# Mutating a nanobody against a RidA family protein

The starting design is a nanobody (VHH) directed at a RidA family protein from an Acidobacteriota bacterium.

Target sequence: MFSSTVTHGGLVYVSGKGEHGPGDISAHTVSVLNQIEAELKKAGSSMDKVLKVNVYLHDIKDYAAMNEVYRGRFGSRPPVRTTIATYGGIPGSSLVEIDAIAAL

Starting nanobody: EVQLVESGGGLVQPGGSLRLSCAASGYSVSKLFVGWYRQAPGKGREFVAAINTKGSTFYADSVKGRFTISRDNSKNTVYLQMNSLRAEDTAVYYCAAFDPKTSDDYYWGQGTQVTVSS

A model of the two together, with the target as the first chain:
Amino acid sequence: MFSSTVTHGGLVYVSGKGEHGPGDISAHTVSVLNQIEAELKKAGSSMDKVLKVNVYLHDIKDYAAMNEVYRGRFGSRPPVRTTIATYGGIPGSSLVEIDAIAAL
Amino acid sequence: EVQLVESGGGLVQPGGSLRLSCAASGYSVSKLFVGWYRQAPGKGREFVAAINTKGSTFYADSVKGRFTISRDNSKNTVYLQMNSLRAEDTAVYYCAAFDPKTSDDYYWGQGTQVTVSS
């Protein structure tokens, strides 16, 4: 197993969040981003303090729809980001998984 | 160019309701991804709700079940119906939109103040 969050050296590391319930890529992306926001708040951080994001897509064709919902969620100075589509899928029926590193 | 004007904010008691309006001009609202964000004093701007061009709606967990976003294309306006208001909903509410078929940044409204207080 793994931790949901780890805080060390002024940074918060948020484990990958997915959505295993029904919905399209837009619904899954909102759910995942809401989960990340909740973890950051619990740790004393916020979405506008995120430094790095990794986005994992089940299907690269979902890139534009994911970005539509992603846009603006991290404030006016968005974090650096890597986005890839996975071979073989994401655990469960998740269409997207996102992890984050934030400052405190 | 897209211009967004929010209205409908005000002072309301806990448990009360307000409806915010975001009137768009210079572009058809049916072609826009439209969102509501809010900012409380001393906090970052946080996502509240959004509606995409297909009419699908999305909500922050803190407002799901209490707030409803909708669109009226004939009035070129997006609404945020806010029910069961709580003190923690006090914030300036901003409408923001972009055309998902272009690379344009978000267009932002000026904001409307919502205050929930006894």

Residues are numbered sequentially along each chain, without an antibody numbering scheme. All structures and binding outcomes here are computed, and none has been tested experimentally.

The nanobody sits against helical and loop surfaces of the target. In CDR2, Phe58 rests on the target's helical Ser26, Ala27 and Val30, while Tyr59 and framework Asp61 hydrogen-bond to its Asn34. Phe33 of CDR1 covers the target's Glu68 and Val69, and CDR3 gathers around Glu68 and the loop residues Arg71 and Gly72. Framework Phe47 lies against the target's Arg73, and Glu46 forms a salt bridge with its Lys41, close to the like-charged Glu37.

Each design is compared with the parent sequence, the best one found up to that point. All mutations are in the nanobody.

## F58D and Y106R

Charged residues replace Phe58, which contacts the target's Ser26, Ala27 and Val30, and Tyr106, which contacts its Arg71 and Gly72. The model rates this design far less likely to bind and finds no reliable pose. A carboxylate on a largely nonpolar patch could be costly, as could an arginine beside Arg71, but the effects cannot be separated.

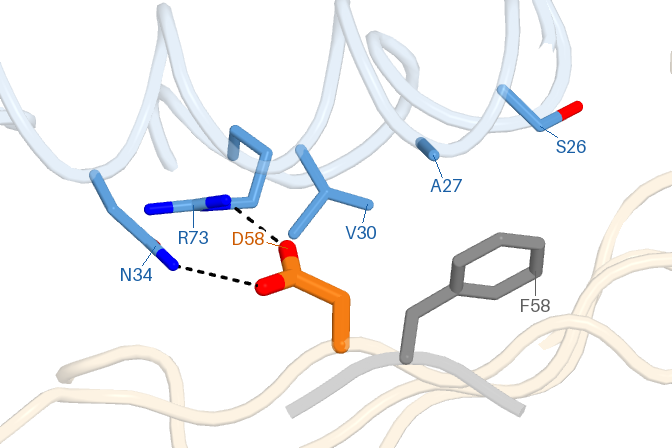
F58D near the target's Ser26, Ala27, Val30, Asn34 and Arg73, with the old side chain gray, the new one orange and target residues blue. The close-ups each come from a single predicted structure, whose polar contacts are dashed; only those that persist from model to model count as bonds in the text.

## F58W

Tryptophan enlarges the ring that lies on the target's Ser26, Ala27 and Val30. Predicted binding becomes much less likely, and no dependable pose emerges. The indole may be hard to accommodate in this parent sequence.

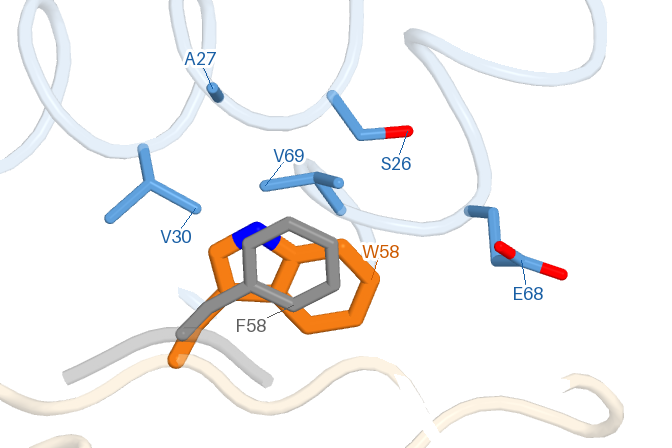
F58W with the target's Ser26, Ala27, Val30, Glu68 and Val69.

## P100H

Pro100 in CDR3, which leans on the target's Glu68, becomes histidine. By the model, the design is far less likely to bind. Its placement is uncertain, but proline's restraint on the backbone may help shape the loop.

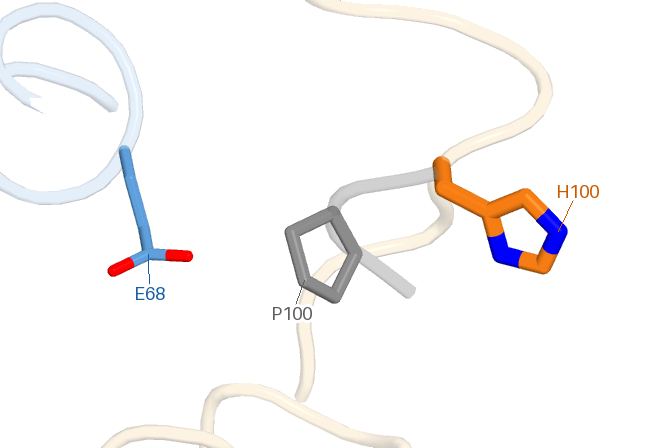
P100H laid onto the parent's pose, beside the target's Glu68.

## F33W

Phe33, lying over the target's Glu68 and Val69, grows to tryptophan. The computed likelihood of binding drops sharply, leaving no trustworthy pose. The space may suit a phenyl ring more closely than an indole.

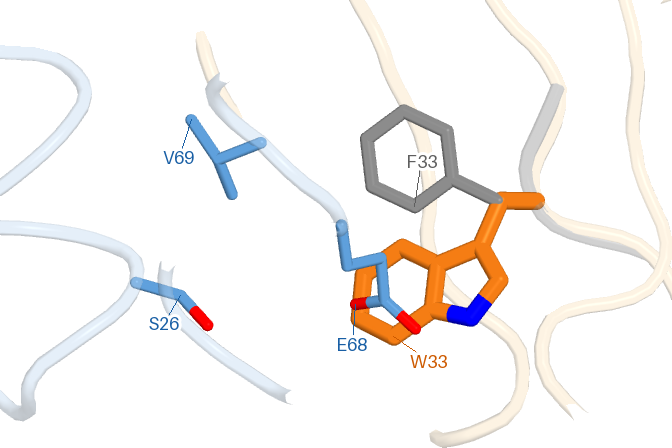
F33W laid onto the parent's pose, with the target's Ser26, Glu68 and Val69.

## Y59G

Glycine replaces Tyr59, whose backbone hydrogen-bonds to the target's Asn34. This design is less likely to bind, by the model, and cannot be placed with confidence. Glycine could make the same bond, so the cost may come from loosening the nanobody's own strand.

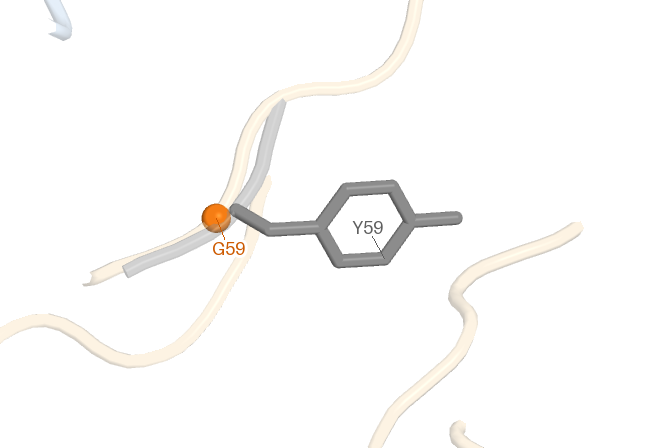
Y59G, with no target residue close enough to draw.

## P100N

Asparagine takes the place of Pro100 against the target's Glu68. The model finds binding far less likely and settles on no pose. Asparagine and histidine differ in size but both free the backbone, which supports a structural role for proline.

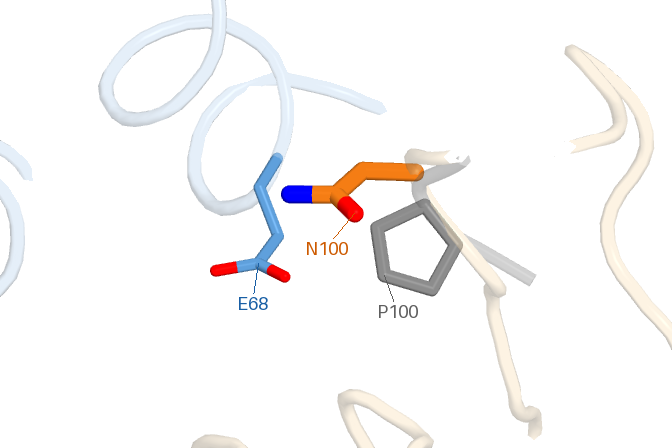
P100N beside the target's Glu68.

## F58L

Leucine replaces the Phe58 ring on the target's Ser26, Ala27 and Val30. The predicted chance of binding falls steeply, with no reliable arrangement of the complex. Hydrophobicity alone seems insufficient here, and a flat face may matter.

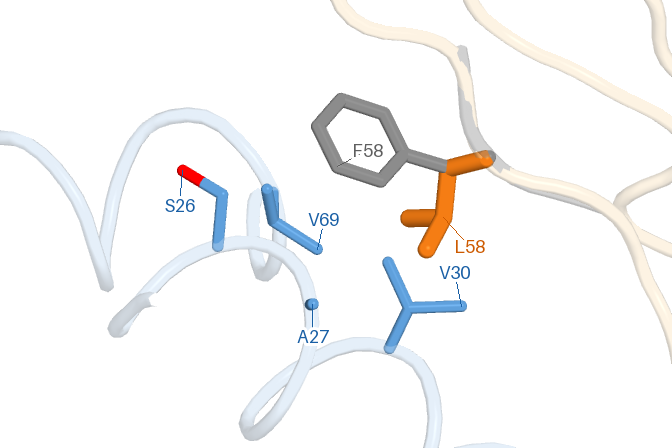
F58L laid onto the parent's pose, with the target's Ser26, Ala27, Val30 and Val69.

## D105M

Asp105 in CDR3 only grazes the target's Arg71 and is changed to methionine. Binding is much less likely in the model, which yields no firm pose. So light a contact explains little, though the negative charge may help near an arginine.

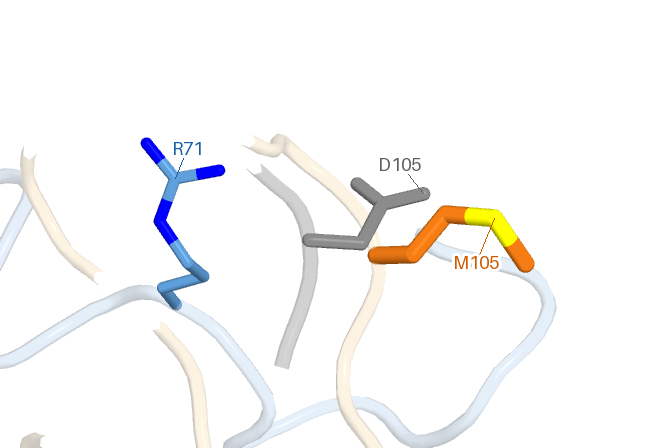
D105M beside the target's Arg71.

## T102E and S103P

These mutations alter Thr102, which has no lasting target contact, and Ser103, which brushes the target's Arg71. Together they make a design that is far less likely to bind, by the model, and its pose is unresolved. Proline might distort CDR3, but neither mutation is tested alone.

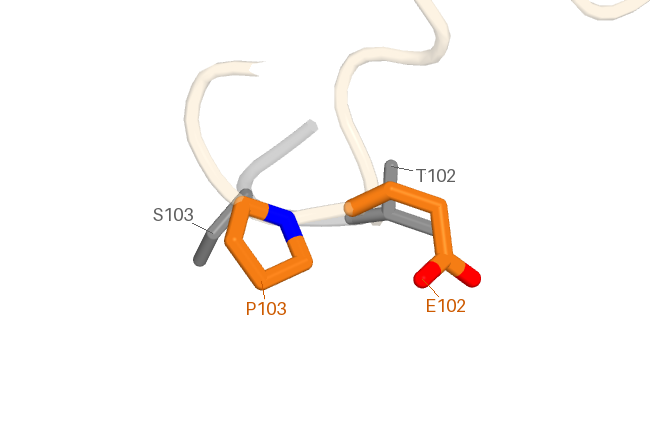
T102E and S103P laid onto the parent's pose, with no target residue close enough to draw.

## T102S

Serine removes a methyl group from Thr102, which makes no consistent contact with the target. The model judges binding less likely and gives no dependable pose. The contacts do not explain this result.

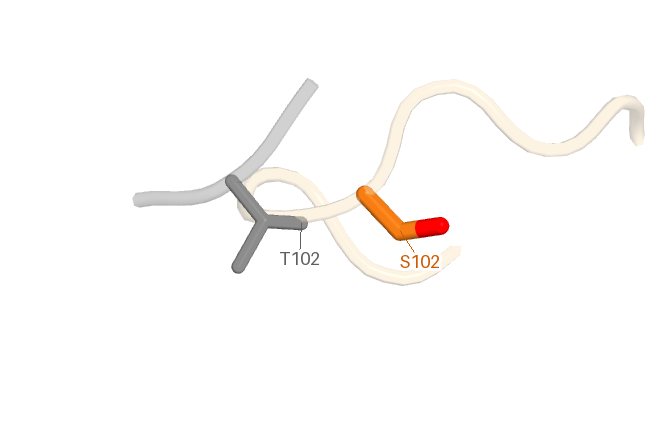
T102S, with no target residue close enough to draw.

## Y59F

Tyr59, bonded through its backbone to the target's Asn34, loses its hydroxyl. The design is more likely to bind, by the model, and becomes the parent sequence. Phe59 keeps the same hydrogen bond, so that contact does not account for the gain. Taken with Y59G, this suggests that the ring supports the strand and the hydroxyl is dispensable.

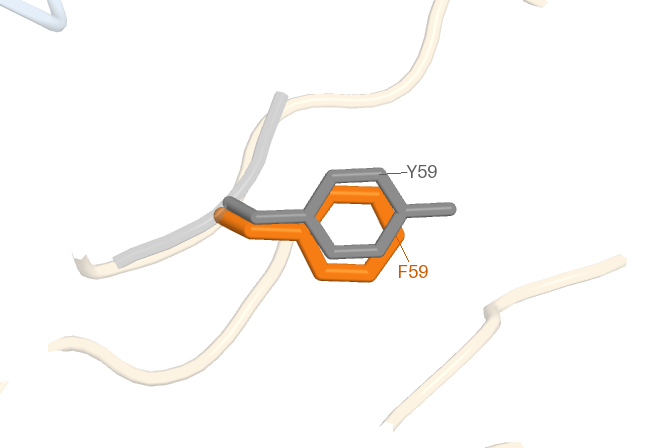
Y59F, with no target residue close enough to draw.

## F33Y and Y106G

Phe33, on the target's Glu68 and Val69, gains a hydroxyl. Glycine replaces Tyr106, which in this parent sequence lies on the target's Arg71 and Gly72 and hydrogen-bonds to the Arg71 backbone. The model scores the pair as less likely to bind.

Tyr33 keeps the old contacts, but Gly106 makes no stable ones. Nanobody Phe98 gains the target's Gly72, while Phe58 loses a contact it had acquired with Val69, and Asp61 leaves Asn34. The interface appears to shift, and either mutation could be responsible.

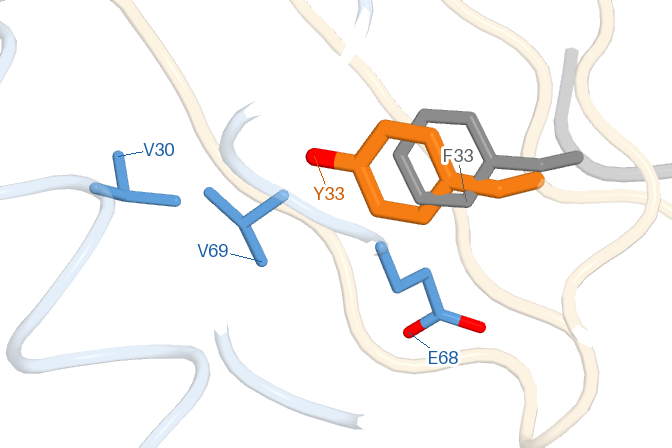
F33Y with the target's Val30, Glu68 and Val69.

## S103D and Y106V

Aspartate replaces Ser103 at the fringe of the target's Arg71, and valine replaces Tyr106, the ring against Arg71 and Gly72. By the model, this design is far more likely to bind, and both mutations are carried forward.

Asp103 only skims Arg71, and Val106 only skims Arg71 and Gly72. Elsewhere, nanobody Thr102 gains a backbone hydrogen bond to Arg71, Phe47 gains one to the target's Glu37, and framework Tyr37 moves from Gly72 to Arg73. Nanobody Glu46 draws away from Glu37, while Asp61 loses its hydrogen bond to Asn34. A smaller residue at 106 and extra negative charge near Arg71 may let the surfaces settle together, though neither mutation can be credited alone.

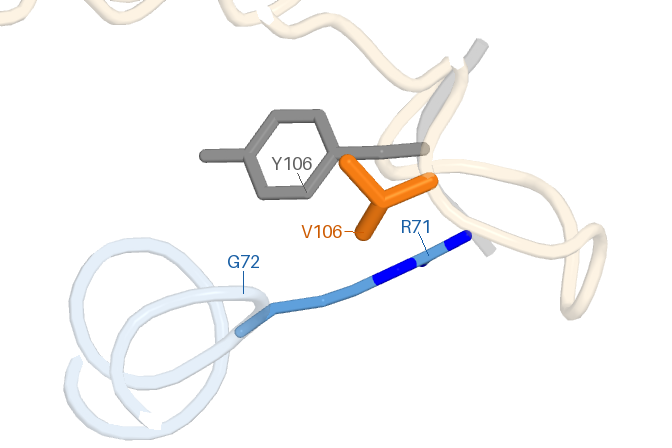
Y106V with the target's Arg71 and Gly72.

## F33H and P100H

Histidines replace Phe33, on the target's Glu68 and Val69, and Pro100, now only lightly touching its Glu68 and Arg71. Predicted binding is far less likely, and no credible pose results. P100H was already costly alone in the starting design, so the effect of His33 is unknown.

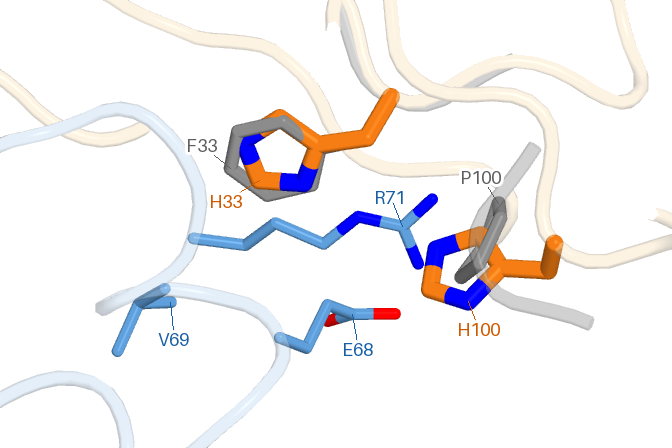
F33H and P100H laid onto the parent's pose, with the target's Glu68, Val69 and Arg71.

## F58Y and D104E

Phe58, now resting on the target's Ser26, Val30 and Val69, becomes tyrosine. Asp104, with a backbone hydrogen bond to the target's Arg71, lengthens to glutamate. The resulting design is less likely to bind, according to the model. Glu104 preserves the bond, whereas Tyr58 keeps Ser26 and Val30 but loses Val69. A hydroxyl may suit that nonpolar spot poorly, although D104E could also contribute.

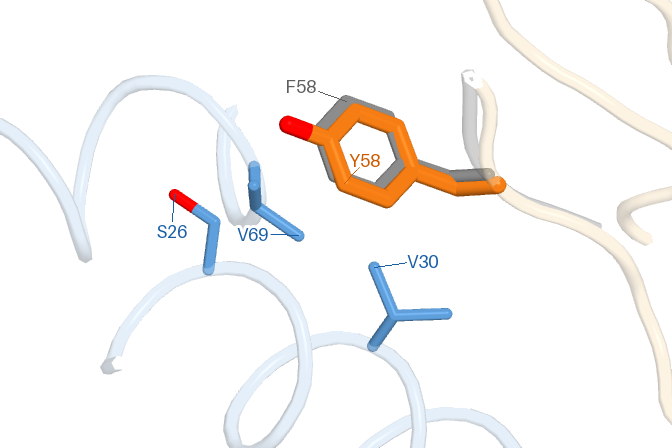
F58Y with the target's Ser26, Val30 and Val69.

## F58W with Phe59, Asp103 and Val106

Tryptophan again replaces Phe58, this time against the target's Ser26, Val30 and Val69. The model finds the design more likely to bind, and the mutation is kept. Trp58 retains these partners, perhaps covering them more fully. The same mutation was very costly in the starting design, so the intervening changes presumably allow a pose that accommodates the indole.

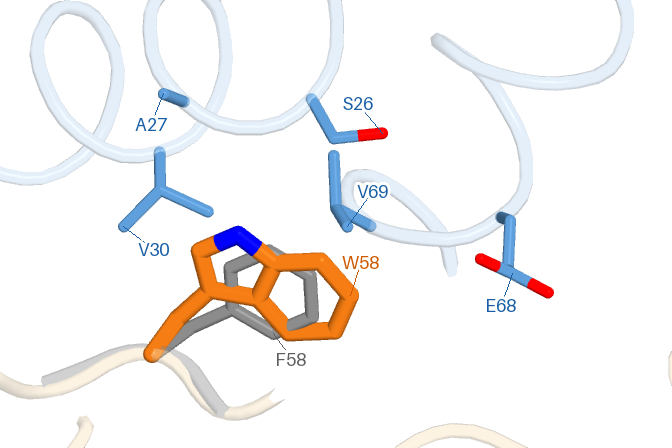
F58W with the target's Ser26, Ala27, Val30, Glu68 and Val69.

## What the target wants from a binder

The best design carries F58W, Y59F, S103D and Y106V. By the model, it is far more likely to bind than the starting design, and its interface is predicted with confidence.

Final nanobody: EVQLVESGGGLVQPGGSLRLSCAASGYSVSKLFVGWYRQAPGKGREFVAAINTKGSTWFADSVKGRFTISRDNSKNTVYLQMNSLRAEDTAVYYCAAFDPKTDDDVYWGQGTQVTVSS

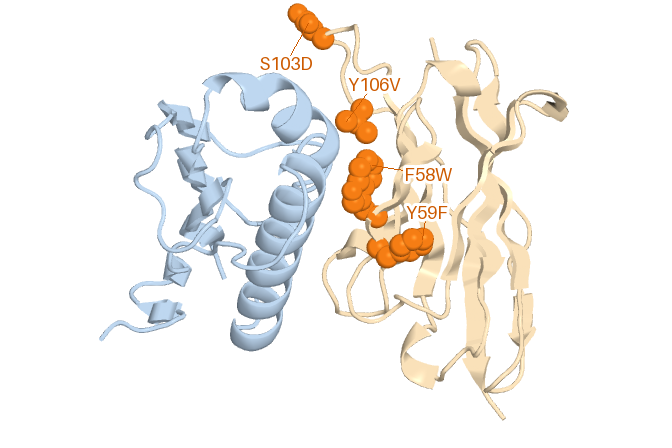
The final complex, with the target pale blue, the nanobody pale orange and side chains that differ from the start as orange spheres.

On the target's helices, the predictions favor aromatic cover: nanobody Phe33 over Glu68 and Val69, and a broad ring at 58 over Ser26, Val30 and Val69. Tryptophan is favored at 58 only alongside the other retained mutations. Phenylalanine is preferred at 59, where the backbone binds the target's Asn34, and nanobody Asn52 adds a hydrogen bond to Glu68.

At the target's loop, the favored design offers Arg71 the ring of Phe98 and backbone hydrogen bonds from Thr102 and Asp104. The predictions favor keeping Pro100, Thr102 and Asp105, and pairing Asp103 with Val106. The framework also takes part: Tyr37 and Phe47 lie on the target's Arg73 and hydrogen-bond to Gly72 and Glu37, respectively. Glu46 pairs with the target's Lys41, although it again sits near Glu37.

The predictions disfavor tryptophan at 33, leucine at 58, glycine at 59, and replacing Pro100 with a flexible polar residue. They also argue for caution with lightly contacting CDR3 residues, where even a small mutation can lower the modelled likelihood of binding.